# Side-chain chemistry at the interface with a Paenibacillus FeS cluster biogenesis domain

A surface that mixes charged, polar and nonpolar groups poses a chemical problem: a binder must cover the nonpolar parts while replacing the hydrogen bonds that the rest made with water. The target here, an FeS cluster biogenesis domain-containing protein from Paenibacillus, presented such a surface to a 94-residue minibinder. All structures and effects on binding described below came from computational prediction, not from laboratory measurement.

Target sequence: MRIEVRDAAERAIINRLGGSGFTLKLVYDSEGCGCAVSGVPQIWVIDPIEPSADNPAAALSPVLILYEKRQEVFFEEQMRLDYDTEKKAFQLKSDQQIYNAGITLLDKRSAAGERR

Starting binder: SAEYLELFRNRIKQIIANYLLQGGDEEKMRNQARRAIRVMFSHGLLLSPEQLRGIMERARRDLEGLSEAVMRAYEVAKRIFMEVLAEELREALQ

Computed backbone of the complex, before any changes:
């Protein structure tokens, strides 16, 4: 599974988070939704962590994006992360589908003094 | 595991919803179904036709009562997923 990070998304990530001190994680969250139909994918900002068998990398460059191996069935082999400058929101999509067009980064880092 | 089957059922429902949003594009649905089935196989979950029918029936119950358009899209999805499973099983067992 691979995510291409488009230039606008890279710039938006750097503008919000800087160039280091984070790892991104693609998460399909069905537990907090309460929906009978389906959950939606989100992107978490977490403390830096290396890829592993249970949390492999979907992107290594320009930023590290991890995903949970057990959630692979929800996604596609090739996806793109873009950014809509008018809506100030990230977009995860493929040639087949728009997964979420209104993604805001959810900062889950444990560092003292959380940044916005 | 049961969690993988739940994620697969949720993916089926999302594929049905995307079919409606995309104006009834069966080719995109078929591509998405093929990918989802191949992922299940890669995790060691070689679904039988009977198992897929059970998963599809559970998805139908989750969608019941939403609209006639959703239920028509479900019937298209059931046909496509069953066809794709047959194709993928044939390839996996050759």
């Amino acid at each position: 599974m691979r995510i291409e990070v488009r230039d606008a998304a890279e710039r938006a990530i750097i503008n919000r988070l800087g160039g280091s001190g984070f790892t991104l994680k693609l998460v399909y969250d069905s537990e907090g939704c309460g929906c009978a139909v389906s959950g939606v994918p989100q992107i978490w900002v977490i403390d830096p962590i290396e890829p592993s068998a249970d949390n492999p990398a979907a992107a290594l460059s320009p930023v590290l994006i991890l995903y949970e191996k057990r959630q692979e069935v929800f996604f596609e082999e090739q996806m793109r992360l873009d950014y809509d400058t008018e809506k100030k929101a990230f977009q995860l999509k493929s040639d087949q589908q728009i997964y979420n067009a209104g993604i805001t980064l959810l900062d889950k880092r444990s560092a003292a003094g959380e940044r916005r | 595991s049961a969690e993988y089957l739940e994620l697969f059922r949720n993916r089926i429902k999302q594929i049905i919803a995307n079919y409606l949003l995309q104006g009834g594009d069966e080719e995109k649905m078929r591509n998405q179904a093929r990918r989802a089935i191949r992922v299940m196989f890669s995790h060691g979950l070689l679904l039988s036709p009977e198992q897929l029918r059970g998963i599809m029936e559970r998805a139908r119950r989750d969608l019941e009562g939403l609209s006639e358009a959703v239920m028509r899209a479900y019937e298209v999805a059931k046909r496509i997923f069953m066809e794709v499973l047959a194709e993928e099983l044939r390839e996996a067992l050759q």

The site comprised a helical stretch (target K69 to F74), the following loop (F75 to E77), and Q96, Q97, Y99 and Y28 in or beside strands. Binder helices 1 and 2 lay against it. Each mutant was made from, and compared with, the best design so far, termed the template.

## The face of helix 1

On this prediction, the first mutant, R11L + M40W, would make binding far weaker. Binder R11 had formed a salt bridge with target E76 and hydrogen bonds to Q97, Y99 and the F74 backbone, none of which a leucine side chain can supply. On helix 2, binder M40 had rested against target V73, where tryptophan would need more room. The mutant could not be placed reliably, and either change might have been responsible.

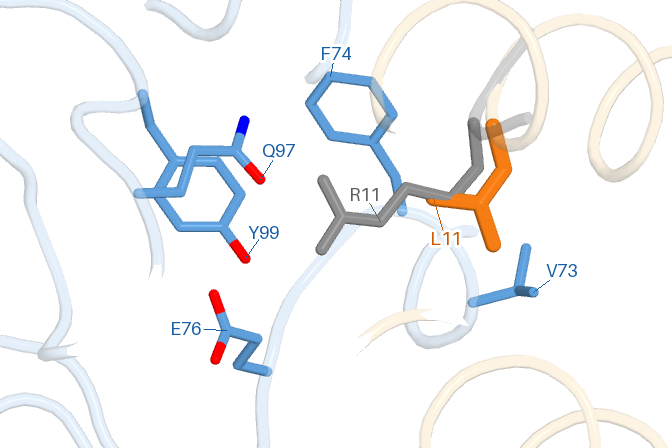
R11L, overlaid on the template's pose near target F74, E76, Q97 and Y99, with the old side chain gray, the new one orange and target residues blue. The close-ups each come from a single predicted structure, whose polar contacts are dashed; the discussion ignores those that don't recur across predictions.

With E3D + R11L applied, the modelled association weakened greatly, again leaving no dependable pose. Aspartate preserved the charge that binder E3 had paired with target R70, though on a shorter side chain. Since this change was conservative, suspicion fell on the recurring loss of arginine.

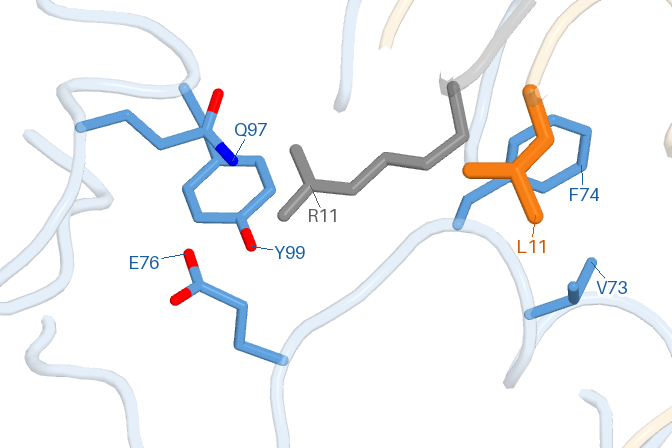
R11L with target V73, F74, E76, Q97 and Y99.

The N18Y mutant probably bound far less strongly, according to the model. Binder N18, further along helix 1, had hydrogen-bonded to the target Q96 backbone and lain against Q97. Tyrosine's polar group sits much farther out and presumably could not reproduce that bond, although no trustworthy pose was available to confirm this. The starting design remained the template.

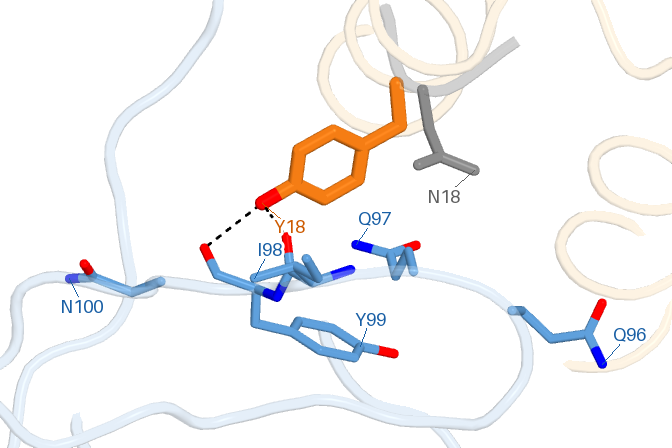
N18Y with target Q96, Q97, I98, Y99 and N100.

## The acidic patch and the glutamine pair

For N31L + R35Y, on helix 2, the prediction was better binding, and this mutant became the template. Binder R35 had lain against target E76 and formed a salt bridge with E77. Tyrosine gave up that bridge but spread across target E72, F75, E76 and E77 and hydrogen-bonded to E72, while binder H43 moved its hydrogen bond from E72 to the target K69 backbone. Binder L31 settled against target Q96, which asparagine had only grazed. Broader packing plausibly outweighed the lost charge pair.

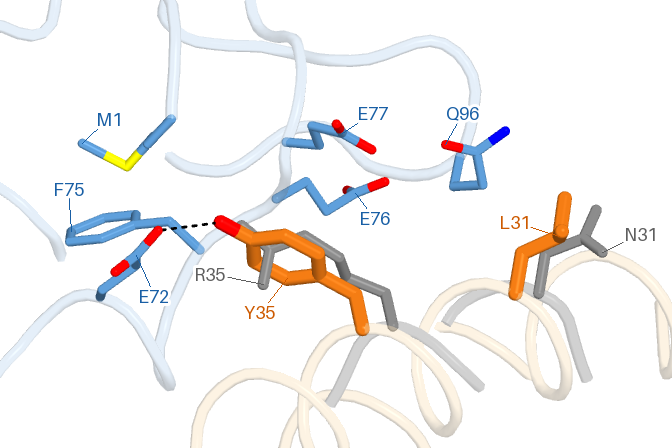
R35Y and N31L with target E72, F75, E76, E77 and Q96.

By the same calculation, Q14M + Q22S would make binding far weaker. In the template, binder Q14 lay against target F74, whereas methionine only brushed F74 and Q97. Serine lost the faint contact of binder Q22 with target Q96. These losses seemed modest for so large an effect, although removing a polar amide from the middle of the interface may have contributed.

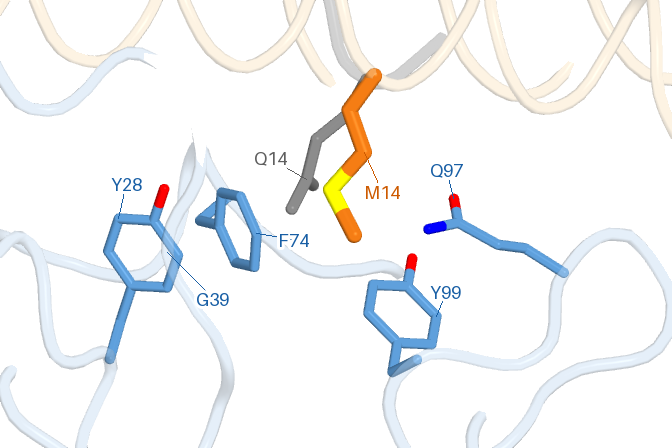
Q14M with target Y28, G39, F74, Q97 and Y99.

When Q32E was applied, predicted binding fell sharply and no credible pose remained. Binder Q32, on helix 2, had packed against target Q96 and hydrogen-bonded to Q97. Glutamate has nearly the same shape, but it cannot donate a hydrogen bond and would bring negative charge near target E76. Chemistry rather than size was therefore the likely cause.

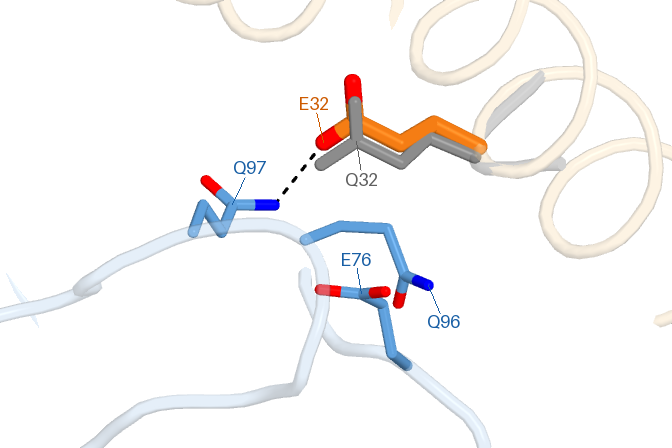
Q32E with target E76, Q96 and Q97.

The N10Q mutant was expected to bind more strongly and replaced the template. The contacts did not explain the gain: binder N10 had by then only skimmed target S30 and F74, glutamine found no consistent partner, and binder H43 lost its bond to the target K69 backbone. Glutamine's greater helix propensity may have steadied helix 1.

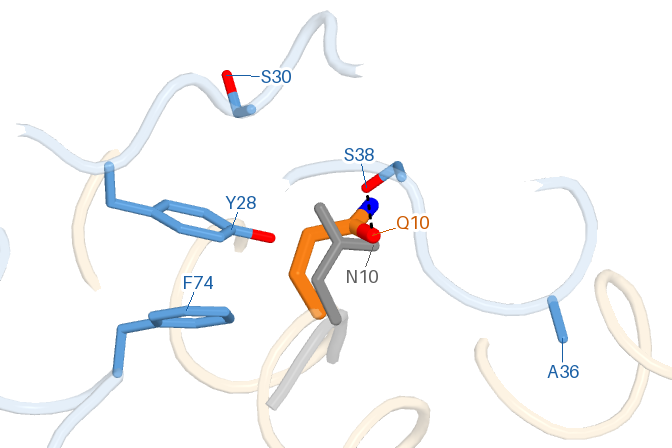
N10Q with target Y28, S30, A36, S38 and F74.

For the reversion L31N, the computed result was about the same binding, and the template kept leucine. Both side chains packed against target Q96 in this background. The position's tolerance suggested that R35Y had supplied most of the earlier gain from N31L + R35Y.

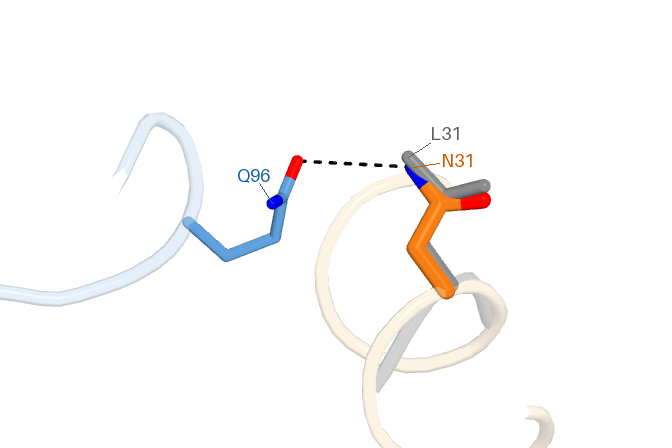
L31N with target Q96.

## Contacts along the target helix and its adjoining loop

On this prediction, Y4F + Y35F would make binding weaker. Both changes removed a hydroxyl while sparing the ring. Binder F4, near the start of helix 1, still lay against target R70 and also reached V73. Binder F35 retained tyrosine's packing but lost the hydrogen bond to target E72, making it the likelier source of the decline, though it was not tested alone.

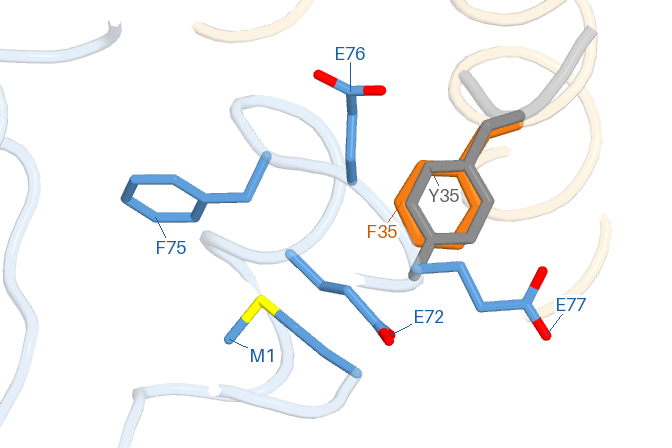
Y35F with target E72, F75, E76 and E77.

With F8L + L66R applied, the modelled association strengthened, and both changes entered the template. Binder F8 had packed against target V73, which the smaller leucine scarcely reached, and binder Q32 gained contact with target E76. Binder position 66, in a loop, had no lasting target contact as either residue. Less bulk at position 8 may have let the helices seat differently, but an indirect effect of R66 could not be excluded.

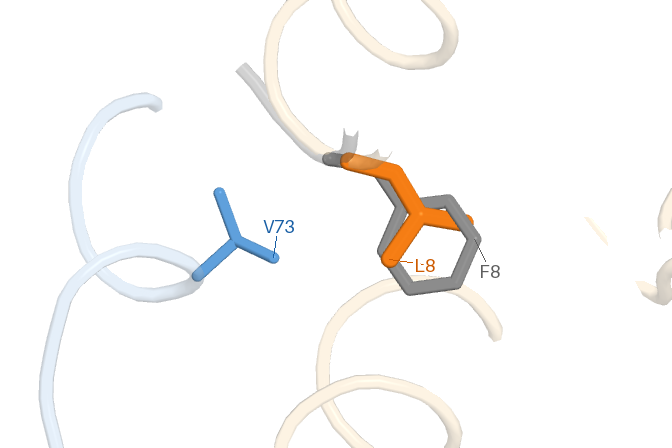
F8L with target V73.

The N18F + Y35H mutant probably bound far less strongly in the model. Binder F18 lay against target Q97 and Y99 but could not hydrogen-bond to the Q96 backbone. Binder H35 bonded to the target F75 backbone and touched E76, surrendering the bond to E72 and much of tyrosine's packing. Binder R11 also lost its bond to target Q97, and binder Q32 its contact with E76, so the cost was probably shared across both helices.

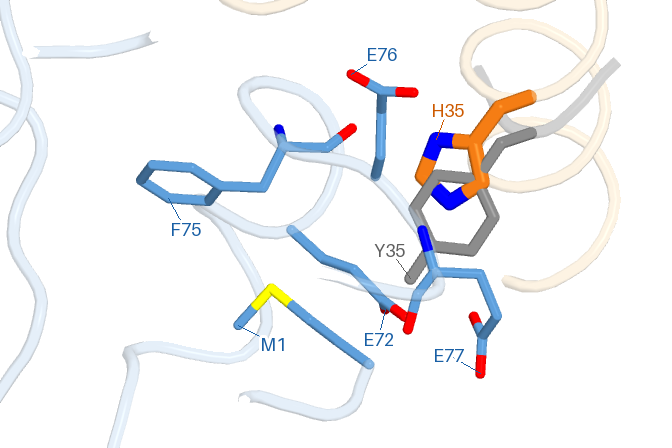
Y35H with target E72, F75, E76 and E77.

For L8N + R11E, the prediction was far worse binding, without a reliable pose. Binder R11 now hydrogen-bonded to the backbone of target V73 and F75, as well as to Q97 and Y99, and lay against V73, F74 and Y99. Glutamate cannot donate to backbone carbonyls and might be repelled by target E76. Asparagine at binder position 8 additionally put a polar group beside the nonpolar target V73.

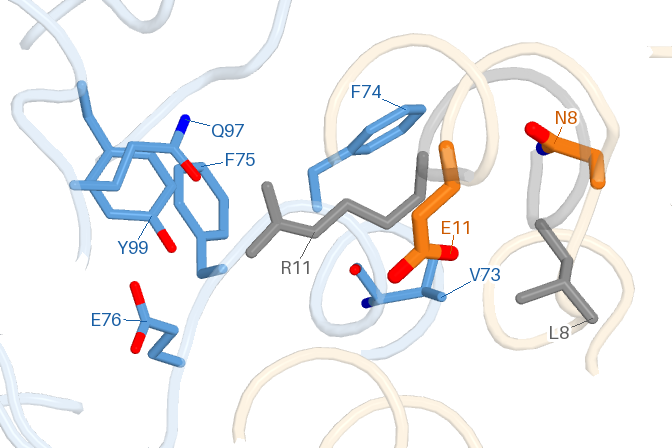
R11E and L8N, overlaid on the template's pose, with target V73, F74, F75, E76, Q97 and Y99.

As calculated, Q10M + Y35R would make binding weaker. Binder Q10, which in this template lay against target F74, gave way to a methionine against Y28. The restored binder R35 formed a salt bridge with target E72 but did not cover F75, and binder R11 lost its bonds to the V73 and F75 backbone. New contacts elsewhere, including binder M40 with target V73 and binder H43 with target E72, apparently did not compensate. Charge complementarity alone seemed insufficient on this acidic patch.

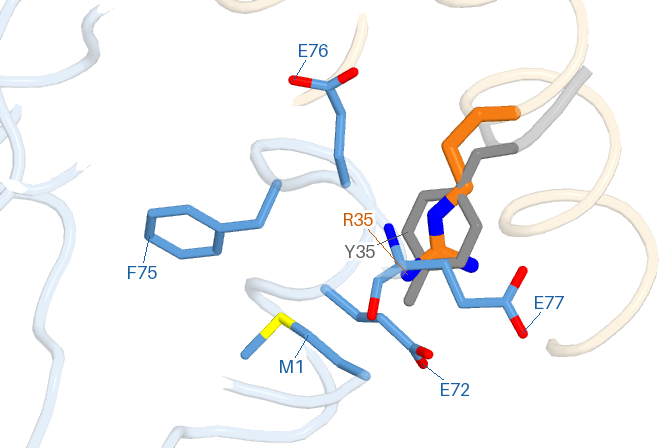
Y35R with target E72, F75, E76 and E77.

## The centre and rim of the interface

When E3A + R11L was applied, predicted binding weakened severely and the binder's placement became uncertain. Alanine removed the salt bridge from binder E3 to target R70 at the rim, while leucine removed the central hydrogen bond donor. R11L had now fared similarly with three different partner changes, which implicated it as the common cause.

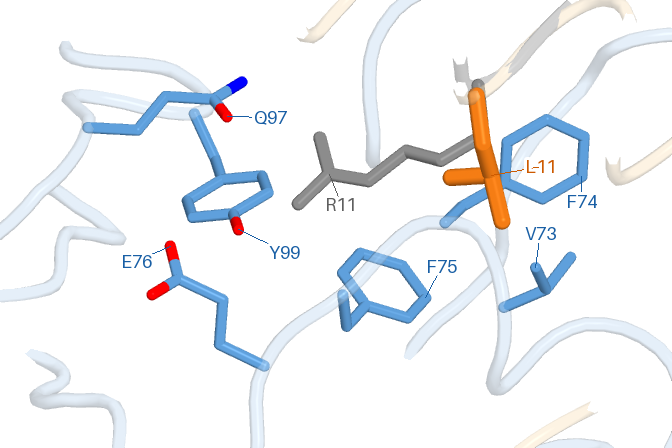
R11L, overlaid on the template's pose, with target V73, F74, F75, E76, Q97 and Y99.

The Y4Q + N18S mutant was expected to bind less strongly. Binder Q4 kept contact with target R70 and added a hydrogen bond to its backbone. Binder S18 still touched target Q97 but, perhaps being too short, missed the Q96 backbone. Helix 1 also appeared to shift, as binder L7 moved from target F74 to Y28 and Q71, and binder R11 let go of target V73. As with the aromatic replacements, losing asparagine's bond offered a plausible explanation.

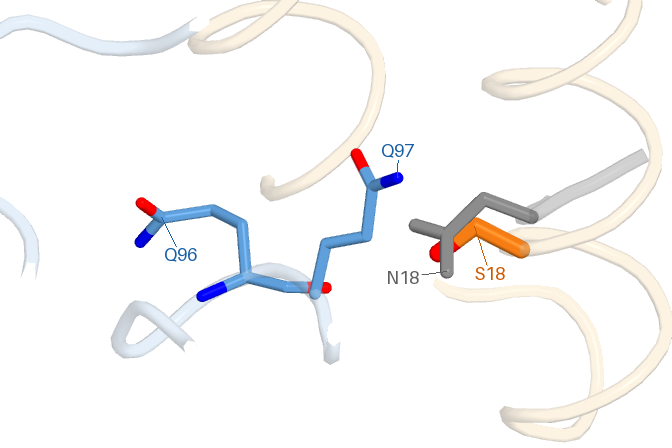
N18S with target Q96 and Q97.

For L8E + R11E, the computed result was far worse binding, with no pose that could be trusted. One carboxylate replaced the leucine bordering target V73, and another replaced the arginine that bonded to the target backbone, Q97 and Y99. Burying these charges near an already acidic surface was presumably costly.

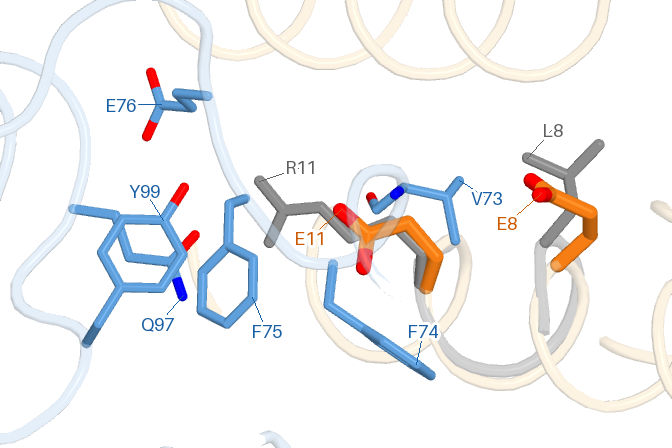
R11E and L8E, overlaid on the template's pose, with target V73, F74, F75, E76, Q97 and Y99.

On this prediction, Y35N + S42V would make binding far weaker, and the template stood. Asparagine was probably too small to cover target F75 and the surrounding glutamates as binder Y35 had. Binder S42 had made only a glancing contact with target K69, so valine had little to disrupt directly, though it suits helices poorly. Without a reliable pose, these explanations remained conjectural.

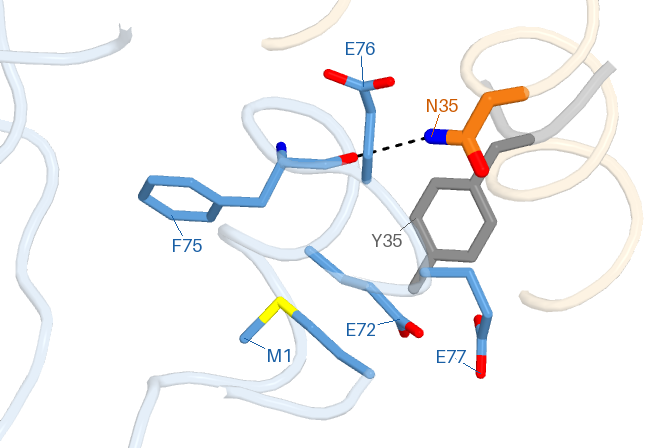
Y35N with target E72, F75, E76 and E77.

## What the target favored in a binder

The best design was the template established by F8L + L66R, carrying F8L + N10Q + N31L + R35Y + L66R in all. It was predicted to bind far better than the starting design, with a confidently modelled interface.

Final binder: SAEYLELLRQRIKQIIANYLLQGGDEEKMRLQARYAIRVMFSHGLLLSPEQLRGIMERARRDLEGRSEAVMRAYEVAKRIFMEVLAEELREALQ

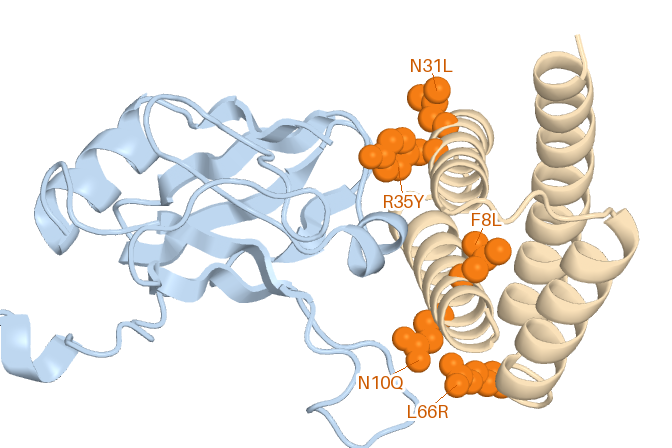
The final complex, with the target pale blue, the binder pale orange and side chains that differ from the start as orange spheres.

The predictions favored a long, positively charged donor at binder position 11, where arginine reached the target backbone, Q97 and Y99. It was never replaced alone, but every mutant lacking it fared far worse. Around it they favored neutral amides: binder N18 for the target Q96 backbone, Q32 for target E76 and Q97 and, less certainly, Q14, which finally bonded to target Y28. At binder position 35 they favored tyrosine, whose ring covered target F75 and its acidic neighbours while its hydroxyl reached E72.

Binder E3, Y4, V39 and H43 completed the interface along the target helix, though their individual worth was not established. Position 31 accepted leucine or asparagine, glutamine was preferred to asparagine at position 10 for unclear reasons, and L8 and R66 were supported only as a pair. The predictions argued against glutamate at binder positions 11 and 32, leucine at 11, aromatic bulk at 18, and side chains at 35 that gave up either tyrosine's broad packing or its hydrogen bond.